# Designing a nanobody against a Kouleothrix copper-binding protein

An arginine projects from a helix of the target, a copper-binding protein from Kouleothrix, and meets acidic side chains in the starting nanobody's CDR2 loop. Nearby, the nanobody's CDR3 runs along a target strand. All structures and outcomes here are computed, and none is measured.

Target sequence: METEQLLVPEISCNHCVRAISDAVNALPGVQLVTVDLAGKTVRVAHDRRTDLAAIMGAINEAGYEEIAVLT

Starting nanobody: EVQLVESGGGLVQPGGSLRLSCAASGRTDSIGYMAWFRQAPGQEREFVAGINWDGDDTLYADSVRGRFTNSRDNSKNTLYLQMNSLRAEDTAVYYCAASSLVVVKGTIGASDMDYWGQGTLVTVSS

In silico complex, binder last:
């Protein structure tokens, strides 16, 4: 089980967050998705059926190209 | 800035039912997730059920699945827990909690909650 924390500065509103979360939830092996609107961060807990690159790709497909990986 | 007030607890026989309510007031537009936790004497606070801002995705602890129903009425800013088929092991103080995080999948723990109610006691005893 790995947890990714990603800064997505283009996150701006609560109802827009759903698209990012839905895209990430479509990936295999995703167990937890949370969004902190104030911090503009997305947290994803996942197993080995997906990886960071796939998660970032899903967020890109939702229309959010700026993503920074946080440790 | 957010106040949570639980009600509806009481004494009930095994197999009985209770409905808990959690009224939210204050800056309720900052709430992204609400949940019920419970704490029995001598135990850690345990997740019971959670519901996200959209109101459709309710998650349940395995110990209560099929017996408890979590729902919320956004027009009243109130979270409900309908508890059916109660058992002695359901005896606990039940807490309403809220977080500013938006939870789309999974559950978050007590440490992620920003606001807590005072608790309402549920006793299941024959």

Numbering is sequential along each chain and follows no antibody scheme. The arginine is target R18, which forms salt bridges with binder D54 and D57. In CDR3, V102 makes a backbone hydrogen bond with target V35, while V104 and K105 do so with target V33. Each candidate is built from, and compared with, the best design so far.

## 1. L101->S

Problem: Binder L101, in CDR3, rests against target D36. What does the small, polar side chain of L101->S do here?

Solution: The candidate ranks worse, and L101 stays. No reliable pose emerges. Serine could hydrogen-bond to an aspartate, but probably covers too little of the strand to replace leucine.

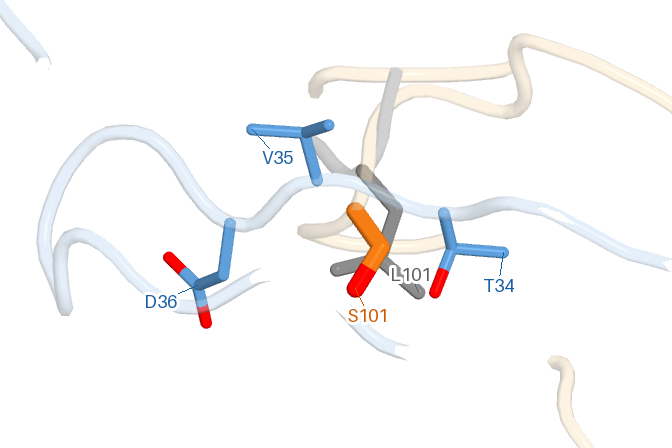
L101->S near target T34, V35 and D36, with the old side chain gray, the new one orange and target residues blue. The close-ups each come from a single predicted structure, whose polar contacts are dashed; some don't hold up in repeat predictions, and the text doesn't count them.

## 2. V102->I

Problem: Binder V102 touches helix residue V17 of the target while its backbone bonds to V35. How does V102->I, one carbon larger, fare?

Solution: Predicted binding is stronger, and I102 is carried forward. The contacts are unchanged. Isoleucine keeps valine's strand-friendly branching and may fill the hydrophobic space beside V17 more completely.

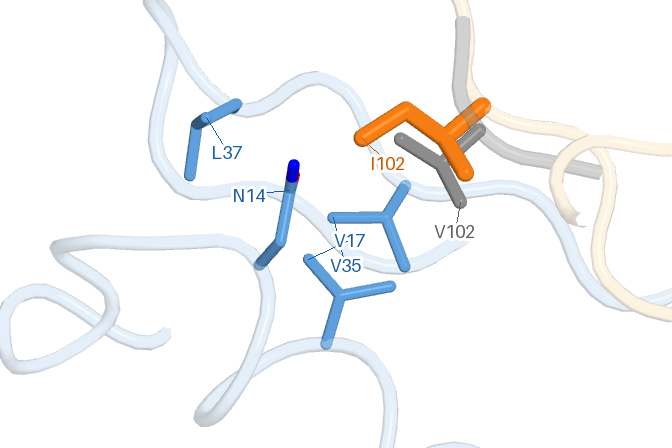
V102->I among target N14, V17, V35 and L37.

## 3. L101->Y

Problem: L101->Y puts an aromatic ring where leucine meets target D36. What follows?

Solution: This candidate ranks far worse and is dropped. Its placement on the target is uncertain. Since serine also loses, the position seems to prefer a medium-sized aliphatic side chain.

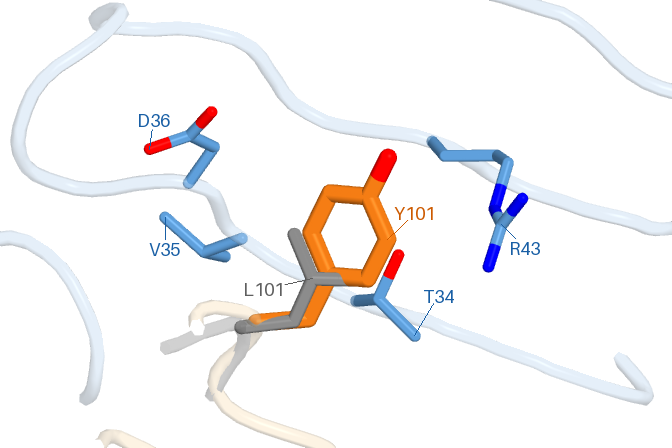
L101->Y beside target T34, V35, D36 and R43.

## 4. I102->D

Problem: Binder I102 lies against target V17 and bonds to the V35 backbone. What is the effect of the negative charge in I102->D?

Solution: Predicted binding is far weaker, so isoleucine remains. The model finds no convincing complex. A carboxylate among valines would likely shed water without gaining a partner.

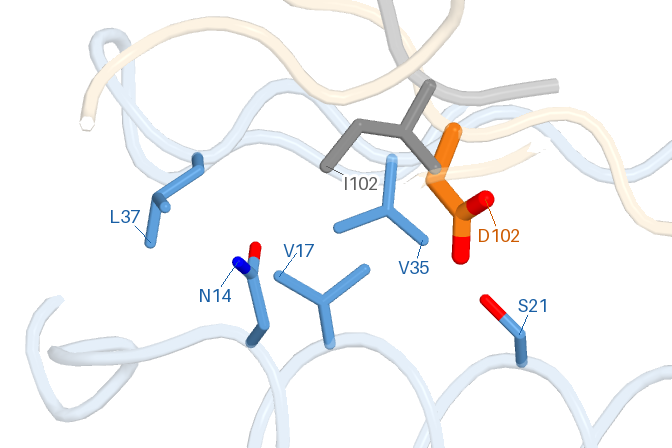
I102->D with target N14, V17, S21, V35 and L37.

## 5. V103->N

Problem: Binder V103 leans on T34 of the target strand. How does the amide of V103->N compare?

Solution: It ranks far worse, and V103 is retained. No dependable pose is available to inspect. Asparagine is more polar and less inclined to form strands, so it may weaken both the T34 contact and the backbone pairing on either side.

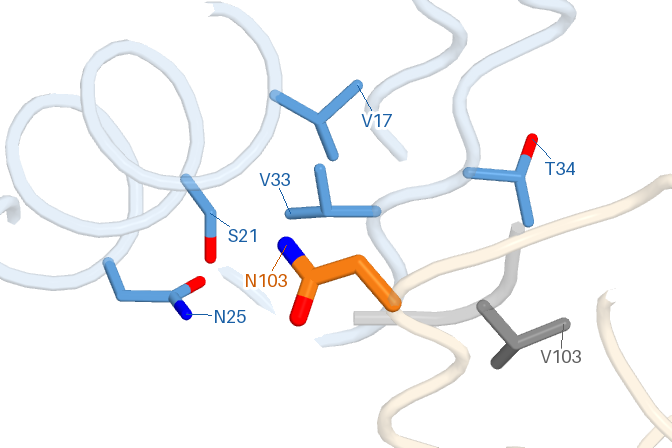
V103->N overlaid on the earlier design's pose, near target V17, S21, N25, V33 and T34.

## 6. D112->N

Problem: Binder D112, later in CDR3, forms a salt bridge with target R43. What happens when D112->N removes the charge but keeps the shape?

Solution: The ranking is about the same, and D112 stays. Asparagine makes no lasting contact with the target. The bridge apparently adds little, perhaps because water competes for both charges.

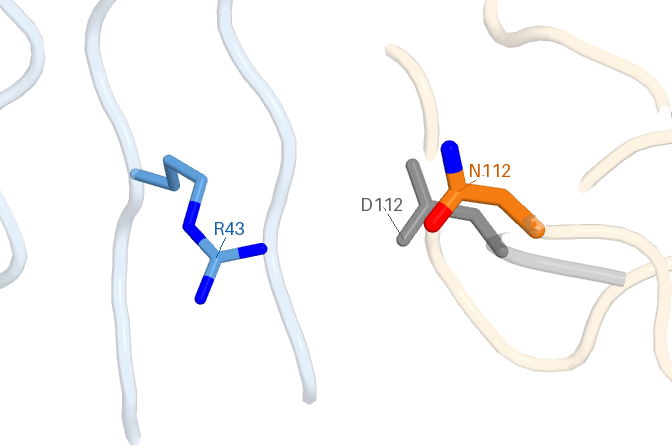
D112->N and target R43.

## 7. W53->Q

Problem: Binder W53, in CDR2, sits against target V17 and R18. What comes of exchanging its ring for a flexible amide with W53->Q?

Solution: Predicted binding is essentially unchanged, and W53 is kept. Glutamine only grazes target N14. The ring's contacts seem dispensable, possibly because CDR3 does most of the holding.

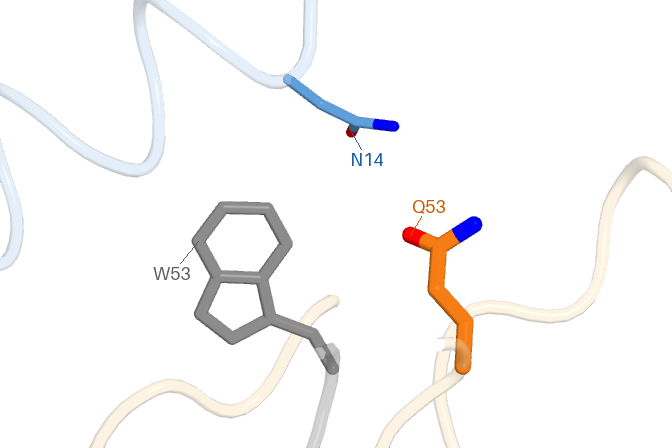
W53->Q near target N14, with the old binder overlaid on the new pose.

## 8. V104->T

Problem: Binder V104 contacts target S21 and V33, and pairs with the V33 backbone. V104->T swaps a methyl for a hydroxyl. Which way does the ranking go?

Solution: The candidate ranks better and becomes the best design so far. Threonine keeps the backbone pairing and the S21 contact, and adds hydrogen bonds to S21 and the V33 backbone. The gain likely comes from offering polar partners a hydroxyl while preserving valine's shape.

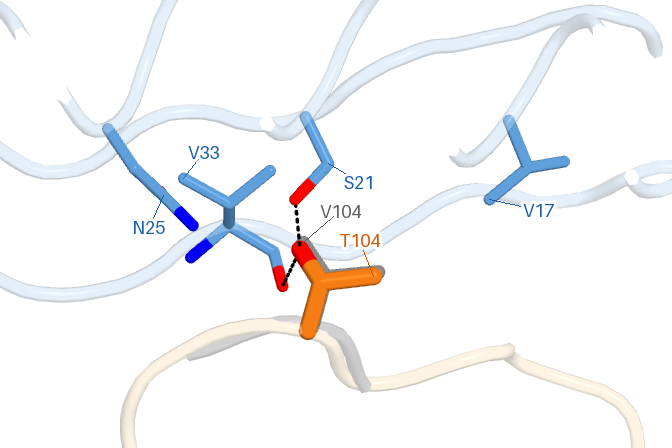
V104->T among target V17, S21, N25 and V33.

## 9. I108->Y

Problem: Binder I108, in CDR3, lightly brushes target L32, T34 and R43. How does the larger side chain of I108->Y behave?

Solution: Predicted binding becomes far weaker, so I108 stays. The candidate cannot be docked with confidence. The ring may crowd the target strand or disturb the loop's own fold.

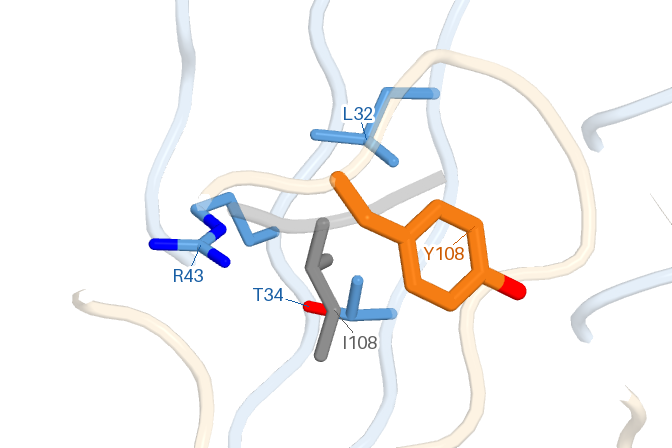
I108->Y overlaid on the earlier design's pose, beside target L32, T34 and R43.

## 10. G106->N

Problem: Binder G106 follows the strand-pairing stretch of CDR3 and skims target Q31 and L32. What does adding a side chain with G106->N do?

Solution: The design ranks far worse and is set aside. Its pose is unresolved. Glycine's faint contacts do not explain this, but the loop may need its backbone freedom to turn here.

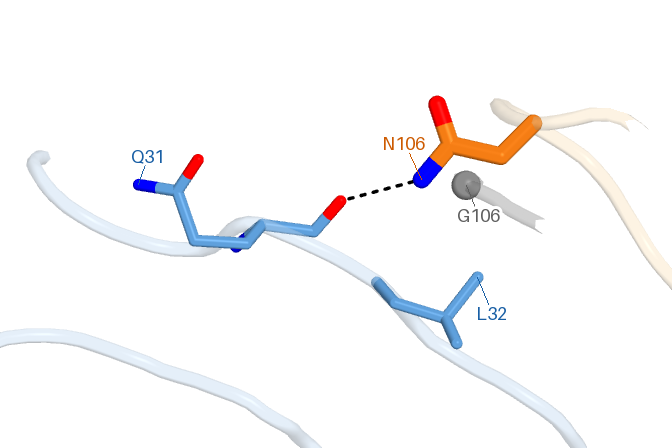
G106->N next to target Q31 and L32.

## 11. G106->S

Problem: G106->S places a smaller side chain at the same spot, where glycine skims target Q31 and L32. What is the result?

Solution: It too ranks far worse, leaving glycine in place. Again no trustworthy pose appears. The two losses suggest a turn with an unusual backbone shape or no room for a side chain.

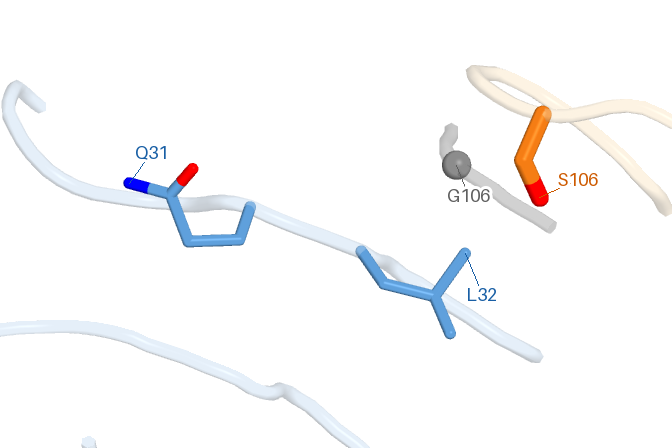
G106->S next to target Q31 and L32.

## 12. I102->T + V103->T

Problem: Binder I102 contacts target V17 and the V35 backbone, and V103 contacts T34. I102->T + V103->T keeps both branched but adds hydroxyls. How does the pair fare?

Solution: Predicted binding is far weaker, and neither substitution is kept. The complex has no well-defined arrangement. Lost hydrophobic contact is a plausible cause, though this candidate cannot separate the two positions.

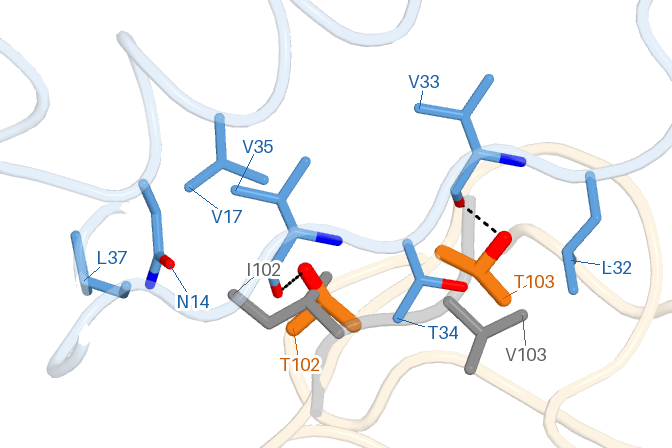
I102->T + V103->T with target N14, V17, L32, V33, T34, V35 and L37.

## 13. I108->V

Problem: I108->V trims a carbon from the binder residue that brushes target L32, T34 and R43. Does the ranking move?

Solution: It holds about level, and I108 remains. Valine makes the same light contacts. Together with the tyrosine result, this suggests that the position tolerates slight shrinking but not a bulky ring.

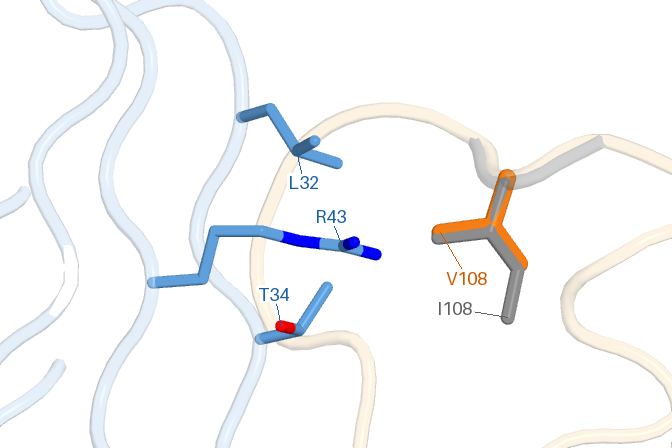
I108->V beside target L32, T34 and R43.

## 14. I102->T

Problem: What does I102->T do alone, where isoleucine meets target V17 and bonds to the V35 backbone?

Solution: The candidate ranks far worse and is discarded. Threonine keeps both interactions, so the contacts alone do not explain the loss. Its hydroxyl probably sits poorly in hydrophobic surroundings, as aspartate's charge seems to. This substitution could account for the paired result, leaving the effect of V103->T unknown.

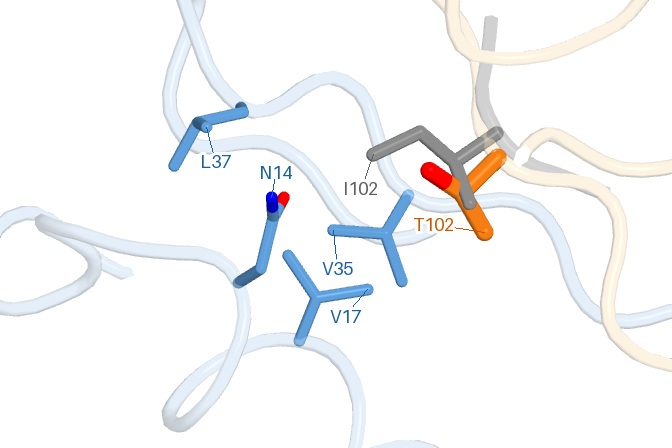
I102->T among target N14, V17, V35 and L37.

## 15. V103->A

Problem: V103->A shortens the binder side chain resting on target T34 while keeping it nonpolar. What is the outcome?

Solution: Predicted binding is far weaker, so valine stays. No pose is credible. Alanine and asparagine both lack valine's branching next to the backbone, which may stiffen the strand as well as cover T34.

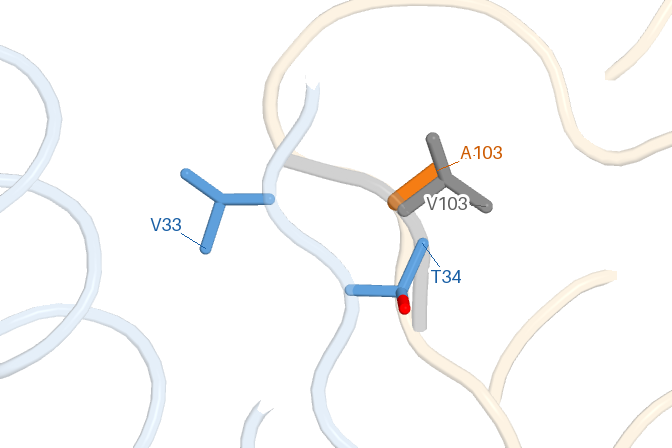
V103->A near target V33 and T34.

## 16. S99->A + D112->E

Problem: Binder S99, in CDR3, has no persistent target contact, while D112 bridges to target R43. What does S99->A + D112->E bring?

Solution: The candidate ranks better, and both substitutions are carried forward. A99 still makes no regular target contact, E112 keeps the R43 bridge, and binder L101 now also touches target T34. Alanine may settle the loop, or glutamate may reach R43 more comfortably. Neither is tested alone, so the credit belongs to the pair.

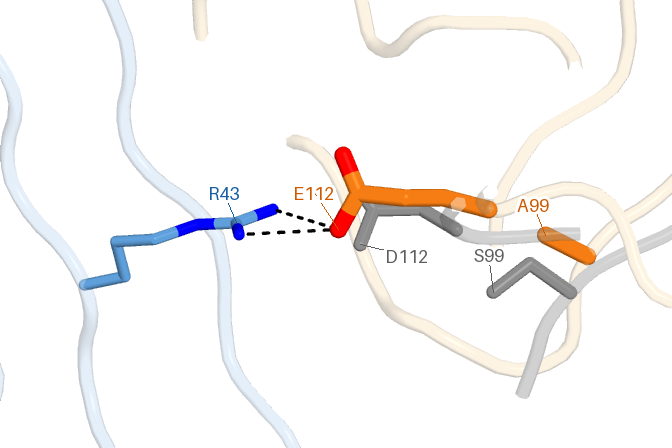
S99->A + D112->E, shown with target R43.

## The resulting design

The overall best carries S99->A + V102->I + V104->T + D112->E. It ranks far better than the start, and its predicted interface is moderately confident.

Final nanobody: EVQLVESGGGLVQPGGSLRLSCAASGRTDSIGYMAWFRQAPGQEREFVAGINWDGDDTLYADSVRGRFTNSRDNSKNTLYLQMNSLRAEDTAVYYCAAASLIVTKGTIGASEMDYWGQGTLVTVSS

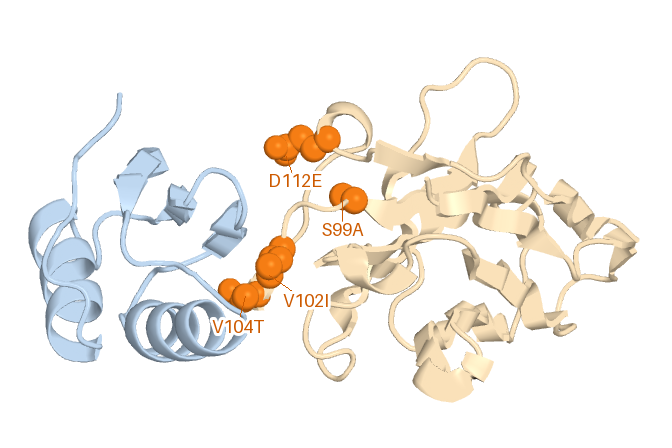
The whole final complex, with the target pale blue, the binder pale orange and side chains that differ from the start as orange spheres.

## What this target wants

The predictions favor a CDR3 that pairs its backbone with target V33 and V35, with side chains matched to their neighbors. Binder position 102 does best with hydrophobic isoleucine against target V17 and V35, whereas 104 prefers threonine, whose hydroxyl reaches S21. Leucine at 101 and valine at 103 cover target D36 and T34. Glycine is favored at 106, and isoleucine or valine at 108.

Binder K105 contacts target N25, V30 and V33, and D54 bridges to R18, but neither is varied here. The W53 ring and the R43 salt bridge each seem dispensable, although glutamate at 112 with alanine at 99 improves the ranking.

The predictions argue against polar or charged residues at 102, serine or tyrosine at 101, alanine or asparagine at 103, even a small side chain at 106, and a bulky ring at 108.